Minibinder substitutions against an archaeal Lrp/AsnC regulator

The target was an archaeal transcriptional regulator of the Lrp/AsnC family, possibly a single domain of it. Its site combined a helical surface rich in aromatic residues with an adjoining strand.

Target sequence: MASLETQGTEQAFNKYYKDKIVTAIVGIETDVNRVEAVARSVVGHSYVEDTFIVTGDFDIILKVRFPEFWTLQEFLVDELSKVPGVRSIKTMMVLTTMKDQGKIMME

Starting binder sequence: MTLEEFKEKFKKYLSKGDLERAKRLLEEEDIEEISSGRVHKGFSDEEKRRAYALQFLLVFLLFMPPKERKEYLKELEEEIQ

Structure prediction before any mutation:
């Protein structure tokens, strides 16, 4: 087995910098009476792959995939944060996808 | 995205204080604080862009070999007025 700790980080950086899709998990807090309206405003967005209304500290969880970091920033600042009823947005950047839509994504 | 593309798109939102905070967070290995990218309704657009620029810098640095992080941050700091 090749050593993953000494060579894998350099190869991962190279892959990450070229043609890498930016994946994030986005938690949204909304005004109480706005949860469904906010969710409906984003479900049609082509880069929003999943939208969930959830219990807990957030009201809505998104999985999003963008071609570049700046297009993700544009979505978060210029679109999502401007939706009436959004109080806060926490963006959790995905470093590695292990399994997605029931498919193992290792390597 | 290359390092030069990151600089072109995001360095304008970052201050030298932001870079010092990034250095501290990386040295303390506080991954949860690094990934916390939270913005609130009261933030201005500029404040939101700054918060995301800092978050994306930290993510980008996490994928760098540790030896290169310090050199890159020094280079970026010299480009920020």
């Amino acid at each position: 087995m090749a050593s993953l700790e000494t060579q894998g980080t350099e190869q991962a950086f190279n892959k990450y910098y070229k043609d890498k899709i930016v994946t994030a998990i986005v938690g949204i807090e909304t005004d109480v009476n706005r949860v469904e309206a906010v969710a409906r405003s984003v479900v049609g967005h082509s880069y929003v792959e999943d939208t969930f209304i959830v219990t807990g500290d957030f009201d809505i969880i998104l999985k999003v995939r963008f071609p570049e970091f700046w297009t993700l920033q544009e979505f978060l600042v210029d679109e999502l944060s401007k939706v009436p009823g959004v109080r806060s947005i926490k963006t959790m950047m995905v470093l590695t996808t292990m399994k997605d839509q029931g498919k193992i994504m290792m390597e | 995205m290359t390092l030069e593309e990151f600089k072109e798109k995001f360095k304008k939102y970052l201050s030298k204080g932001d870079l010092e905070r990034a250095k501290r967070l990386l040295e303390e290995e506080d991954i949860e604080e690094i990934s916390s990218g939270r913005v609130h309704k009261g933030f201005s657009d500029e404040e939101k862009r700054r918060a995301y620029a800092l978050q994306f810098l930290l993510v980008f640095l996490l994928f760098m070999p540790p030896k290169e992080r310090k050199e890159y941050l020094k280079e970026l700091e010299e480009e920020i007025q």

Every structure and outcome here was computed, and none was measured in an assay. Each candidate carried substitutions in the working design, the best binder up to that point.

Candidate 1 had leucine in place of Met1, phenylalanine in place of Glu5 and phenylalanine in place of Met64. Its predicted engagement with the target faded sharply. Both methionines sat in loops, Met1 against target Tyr17 and Phe69, and Met64 against target Phe13. The variant could not be placed reliably, leaving the cause open.

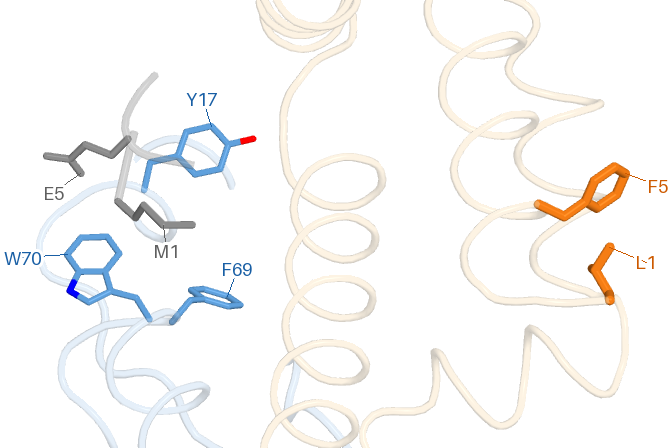
Leucine in place of Met1 and phenylalanine in place of Glu5, old side chains gray and new ones orange, with target Tyr17, Phe69 and Trp70 in blue. Throughout, dashed lines are the polar contacts of just the one model drawn; the description keeps to bonds found in a majority of the models.

Candidate 2 had isoleucine in place of Leu3, leucine in place of Tyr13 and lysine in place of Arg38. Benchmarked against the working design, it ranked far lower for predicted binding. Arg38, on the binder's strand, had formed a salt bridge with target Glu29. Lysine kept the charge, but no dependable complex emerged to explain the loss.

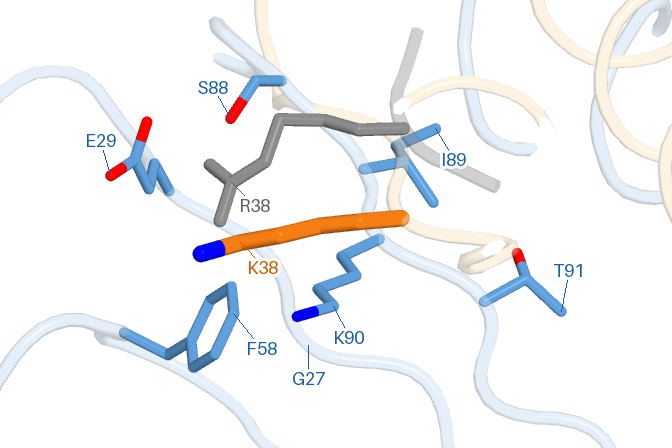
Lysine in place of Arg38, near target Glu29, Phe58 and Lys90.

Candidate 3 had valine in place of Leu3, histidine in place of Gln55 and tryptophan in place of Met64. Its predicted affinity sank far below the working design's. Gln55, in helix 4, had hydrogen-bonded to the backbone of target Thr91. Histidine may have missed that bond, although the new arrangement was uncertain.

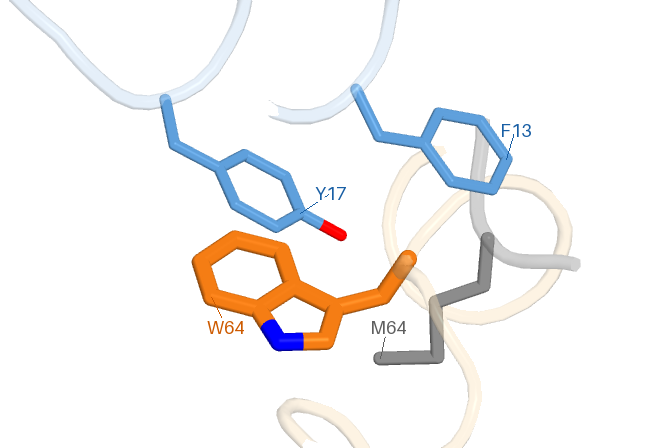
Tryptophan in place of Met64, near target Phe13 and Tyr17.

Candidate 4 put tyrosine in place of each of Phe10, Lys48 and Phe63. This was predicted to make a much looser binder. Tyr10 gained hydrogen bonds to target Trp70 and Gln73, and Tyr63 to the backbone of target Leu95, while Tyr48 lost lysine's bond to target Ser81. The new bonds apparently did not repay what was disturbed.

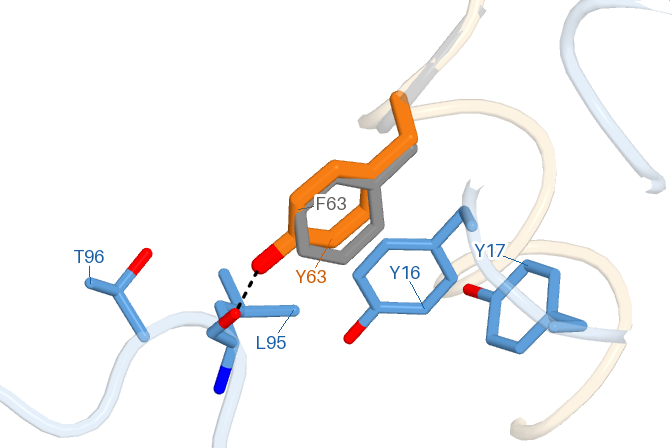
Tyrosine in place of Phe63, near target Tyr16 and Leu95.

Candidate 5 had only histidine in place of Phe63. The direction of predicted binding was upward, and this became the working design. At the end of helix 4, histidine lost target Phe13, kept Tyr16 and Leu95, and hydrogen-bonded to the Leu95 backbone. Binder Phe6 now met Phe13, and binder Leu3 reached target Thr9 and Glu10. Tyrosine had made the same bond, so histidine's smaller size may also have mattered.

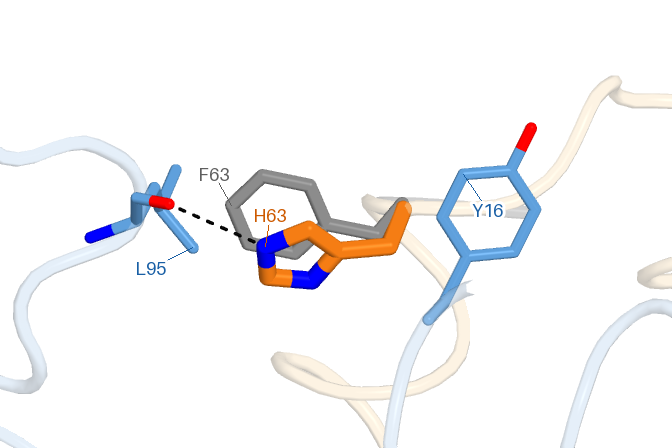
Histidine in place of Phe63, near target Tyr16 and Leu95.

Candidate 6 had threonine in place of Ser36, alanine in place of Gly37 and tyrosine in place of Phe60. With these, the modelled hold on the target loosened greatly. Phe60 had lain among target Phe13, Tyr17 and Phe69, where a hydroxyl could be costly to bury. No trustworthy placement was available to check this.

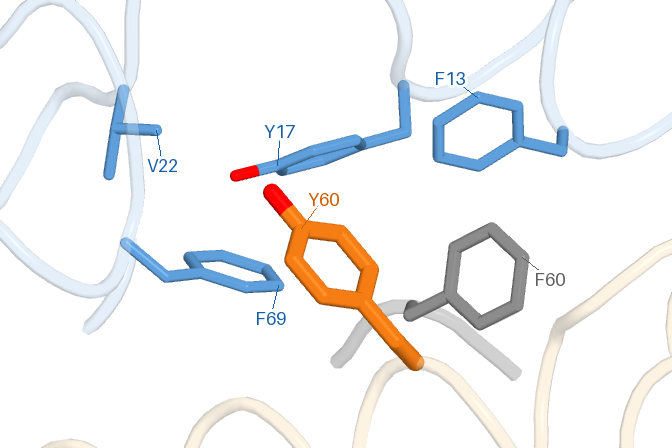
Tyrosine in place of Phe60, near target Phe13, Tyr17 and Phe69.

Candidate 7 had tyrosine in place of Leu3, alanine in place of Gly37 and phenylalanine in place of Tyr72. Its computed engagement fell steeply. The binder shifted: Tyr3 left target Thr9, Glu10 and Phe13 for target Glu5, and position 37 lost its backbone bond to target Thr91. The larger ring in helix 1 may have fitted poorly.

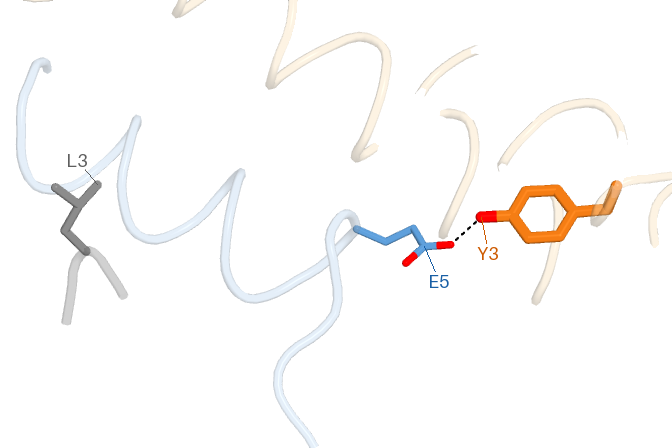
Tyrosine in place of Leu3, near target Glu5.

Candidate 8 had histidine in place of Gly37, tyrosine in place of His63 and phenylalanine in place of Pro65. Against the working design, it ranked far lower for predicted binding. The substitutions added bulk beside target Thr91, Leu95 and Tyr16. Crowding was plausible, but the complex was too uncertain to show it.

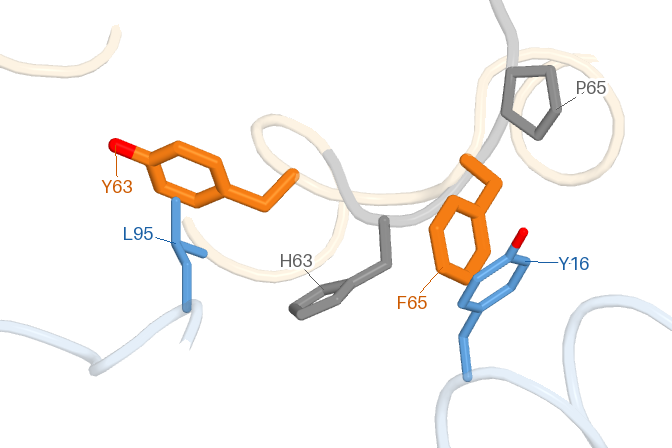
Tyrosine in place of His63 and phenylalanine in place of Pro65, near target Tyr16 and Leu95.

Candidate 9 had methionine in place of Leu3, alanine in place of Lys48 and tryptophan in place of Arg49. Its expected affinity dropped far below the working design's. In helix 4, Lys48 had hydrogen-bonded to target Ser81, and Arg49 had paired with target Asp78. Neither replacement offered the same chemistry, though their contacts remained unresolved.

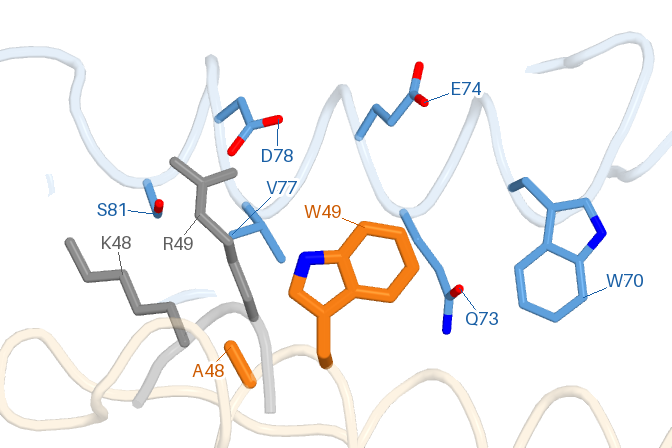
Tryptophan in place of Arg49 and alanine in place of Lys48, near target Val77, Asp78 and Ser81.

Candidate 10 had phenylalanine in place of Leu3, leucine in place of Lys9 and glutamate in place of Phe56. The prediction was a much looser binder. Phe56, in helix 4, had nestled among target Phe69, Trp70, Leu72, Gln73 and Met93. That mostly nonpolar patch probably disfavored a charge, but the variant found no convincing position.

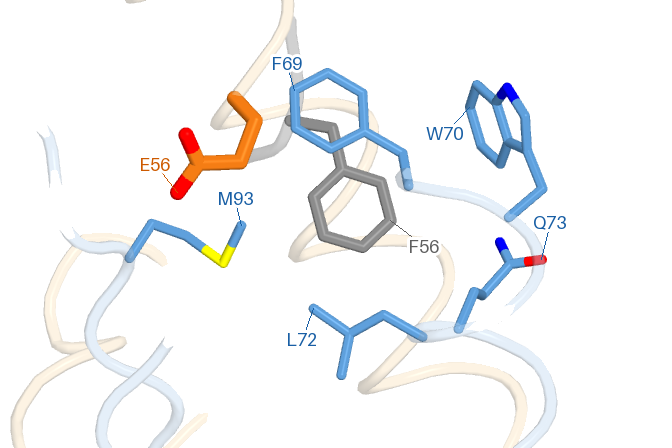
Glutamate in place of Phe56, near target Phe69, Leu72 and Met93.

Candidate 11 had isoleucine in place of Leu3, methionine in place of Arg38 and proline in place of Glu71. Predicted binding went steeply downward. The binder moved, Ile3 lost steady contact, and Met38 gave up arginine's bonds to target Glu29 and Ser88. Proline, though away from the interface, may have distorted helix 5.

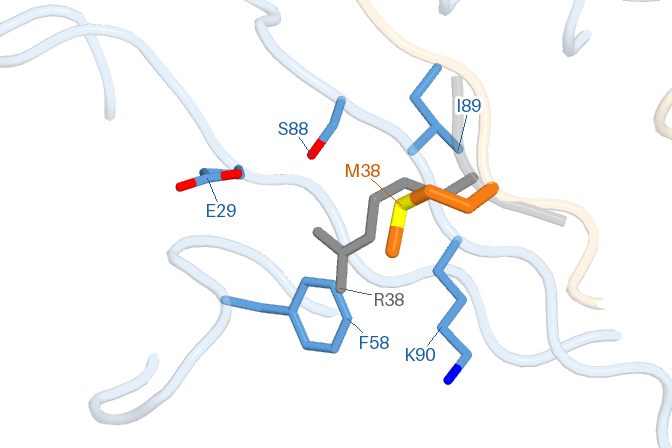
Methionine in place of Arg38, near target Glu29, Ser88 and Lys90.

Candidate 12 had alanine in place of Gly37, tyrosine in place of Leu62 and phenylalanine in place of Tyr72. The modelled hold tightened, and all three were carried forward. They kept their respective target partners, Thr91, Leu95 and Thr9. Binder Glu32 gained a salt bridge to target Lys90, and binder Ser35 a backbone bond to target Met93, suggesting that longer strand pairing helped. Ala37 and Phe72 had appeared in losing combinations, which showed how little a group's result says about each member.

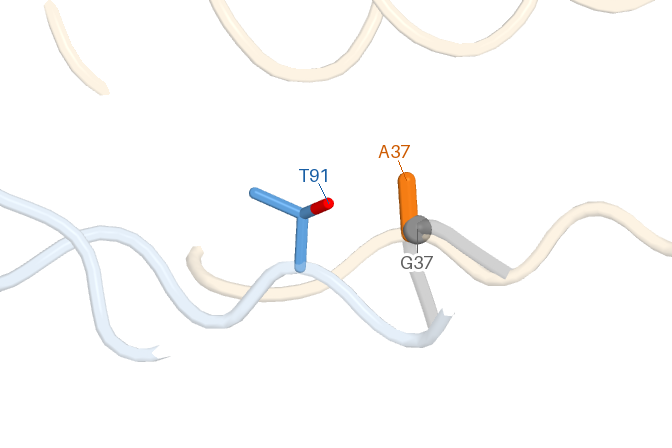
Alanine in place of Gly37, near target Thr91.

Candidate 13 had phenylalanine in place of Leu3, aspartate in place of Glu32 and histidine in place of Arg49. Its predicted engagement faded greatly. The binder docked differently, with Phe3 only grazing target Glu5. The shorter Asp32 missed target Lys90, and His49 reduced the salt bridge with target Asp78 to a hydrogen bond.

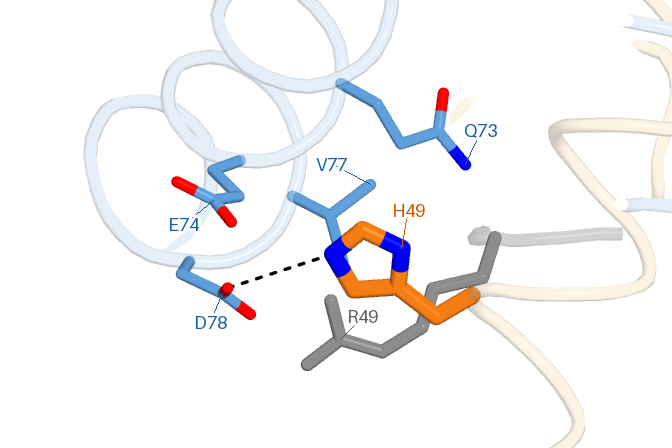
Histidine in place of Arg49, near target Gln73, Val77 and Asp78.

Candidate 14 had glutamine in place of Arg38, valine in place of Pro65 and arginine in place of Glu68. Benchmarked against the working design, it ranked lower for computed binding. Gln38 lost the bonds to target Glu29 and Ser88, and loop positions 64 and 65 left target Tyr16. A new salt bridge from Arg68 to target Glu10 apparently did not compensate.

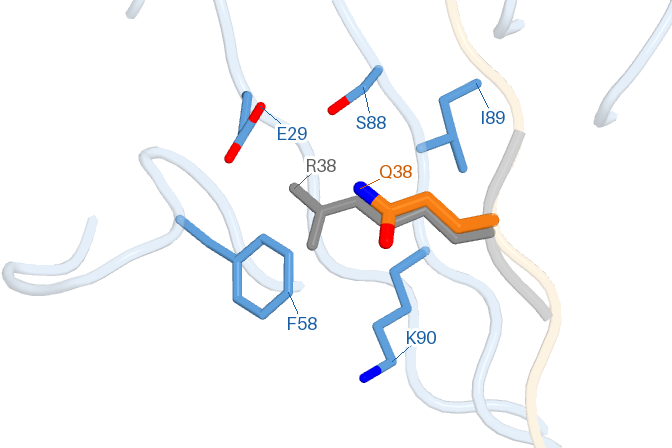
Glutamine in place of Arg38, near target Glu29, Ser88 and Lys90.

Candidate 15 had threonine in place of Met1, glutamate in place of Arg38 and glutamine in place of His63. Its predicted affinity rose above the working design's, and all three were kept. Position 1 moved from target Trp70 to Phe13, while Gln63 retained only target Tyr16. Glu38 lost arginine's bonds but stayed against target Lys90. Opposite charges there may have helped, although no salt bridge appeared and the contacts did not clearly explain the gain.

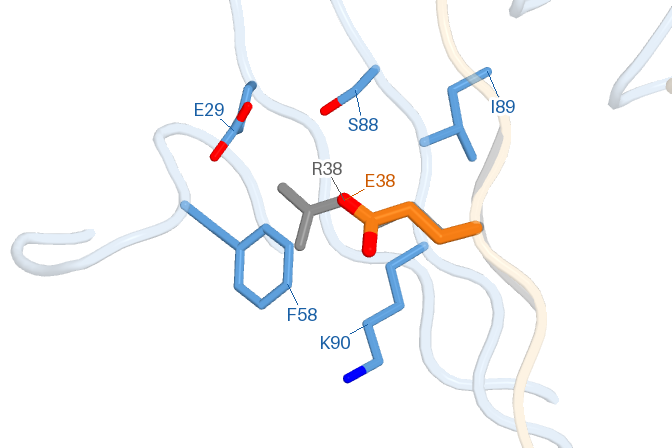
Glutamate in place of Arg38, near target Glu29 and Lys90.

Candidate 16 had aspartate in place of Glu32, arginine in place of Lys41 and methionine in place of Phe60. These were predicted to make a far looser binder. Arg41 gained a salt bridge to target Asp31, but Asp32 again missed target Lys90, and Met60 lost target Ala12, Phe13 and Phe69. Either loss could have outweighed the gain.

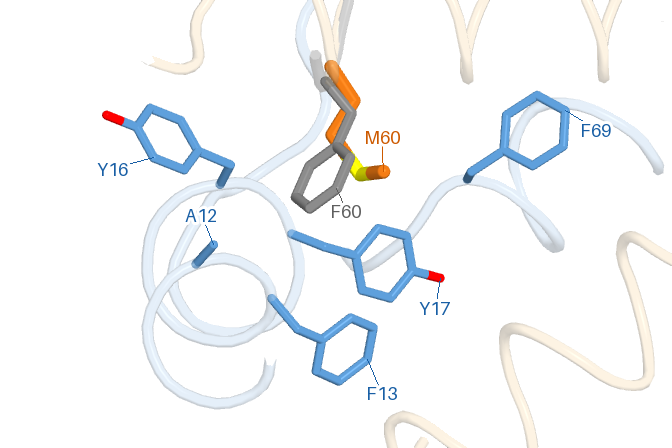
Methionine in place of Phe60, near target Phe13, Tyr16, Tyr17 and Phe69.

Candidate 17 had only glutamate in place of Phe56. The direction of predicted binding was sharply downward. Glutamate touched target Phe13 and Phe69 but lost Trp70, Leu72, Gln73 and Met93, and binder Thr1 and Leu3 also shed contacts. This isolated substitution supported the inference that the patch needed a large nonpolar side chain.

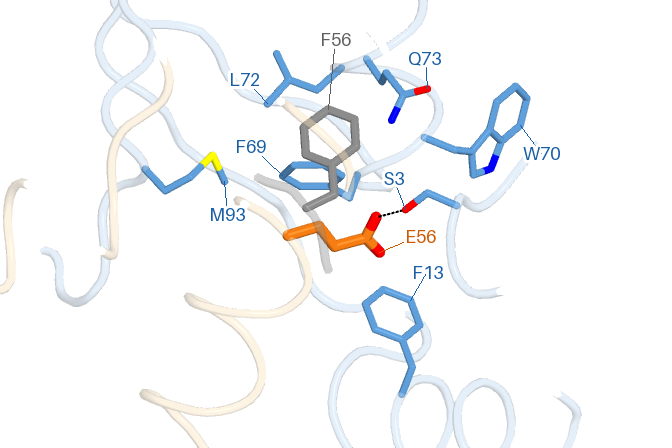
Glutamate in place of Phe56, near target Phe13, Phe69, Trp70 and Met93.

Candidate 15 was the best design overall, ranking far above the start for predicted binding, with a confidently modelled interface. It carried Thr1, Ala37, Glu38, Tyr62, Gln63 and Phe72.

Final binder sequence: TTLEEFKEKFKKYLSKGDLERAKRLLEEEDIEEISSAEVHKGFSDEEKRRAYALQFLLVFLYQMPPKERKEFLKELEEEIQ

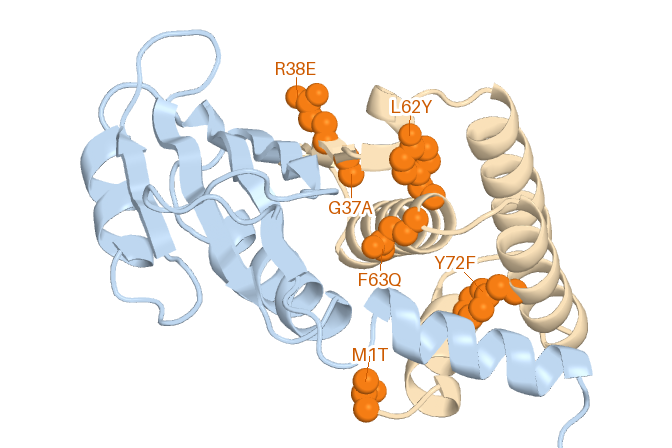
The final complex, with the target pale blue, the binder pale orange and side chains differing from the start as orange spheres.

The predictions favored a binder that set Phe56 and Phe60 into the target's aromatic surface, supported by binder Phe6, Phe10 and Tyr52, and paired its backbone at positions 35, 37, 39 and 41 with the target's strand. Around this core they favored long charged side chains: Glu32 for target Lys90, Lys48 for target Ser81 and Arg49 for target Asp78. The improved designs had histidine or glutamine at 63 and accommodated alanine at 37, glutamate at 38 and tyrosine at 62. The clearest thing to avoid was glutamate at 56. Replacing Leu3 or Phe60, shortening Glu32 and placing tyrosine at 63 also accompanied large predicted losses, though always alongside other substitutions.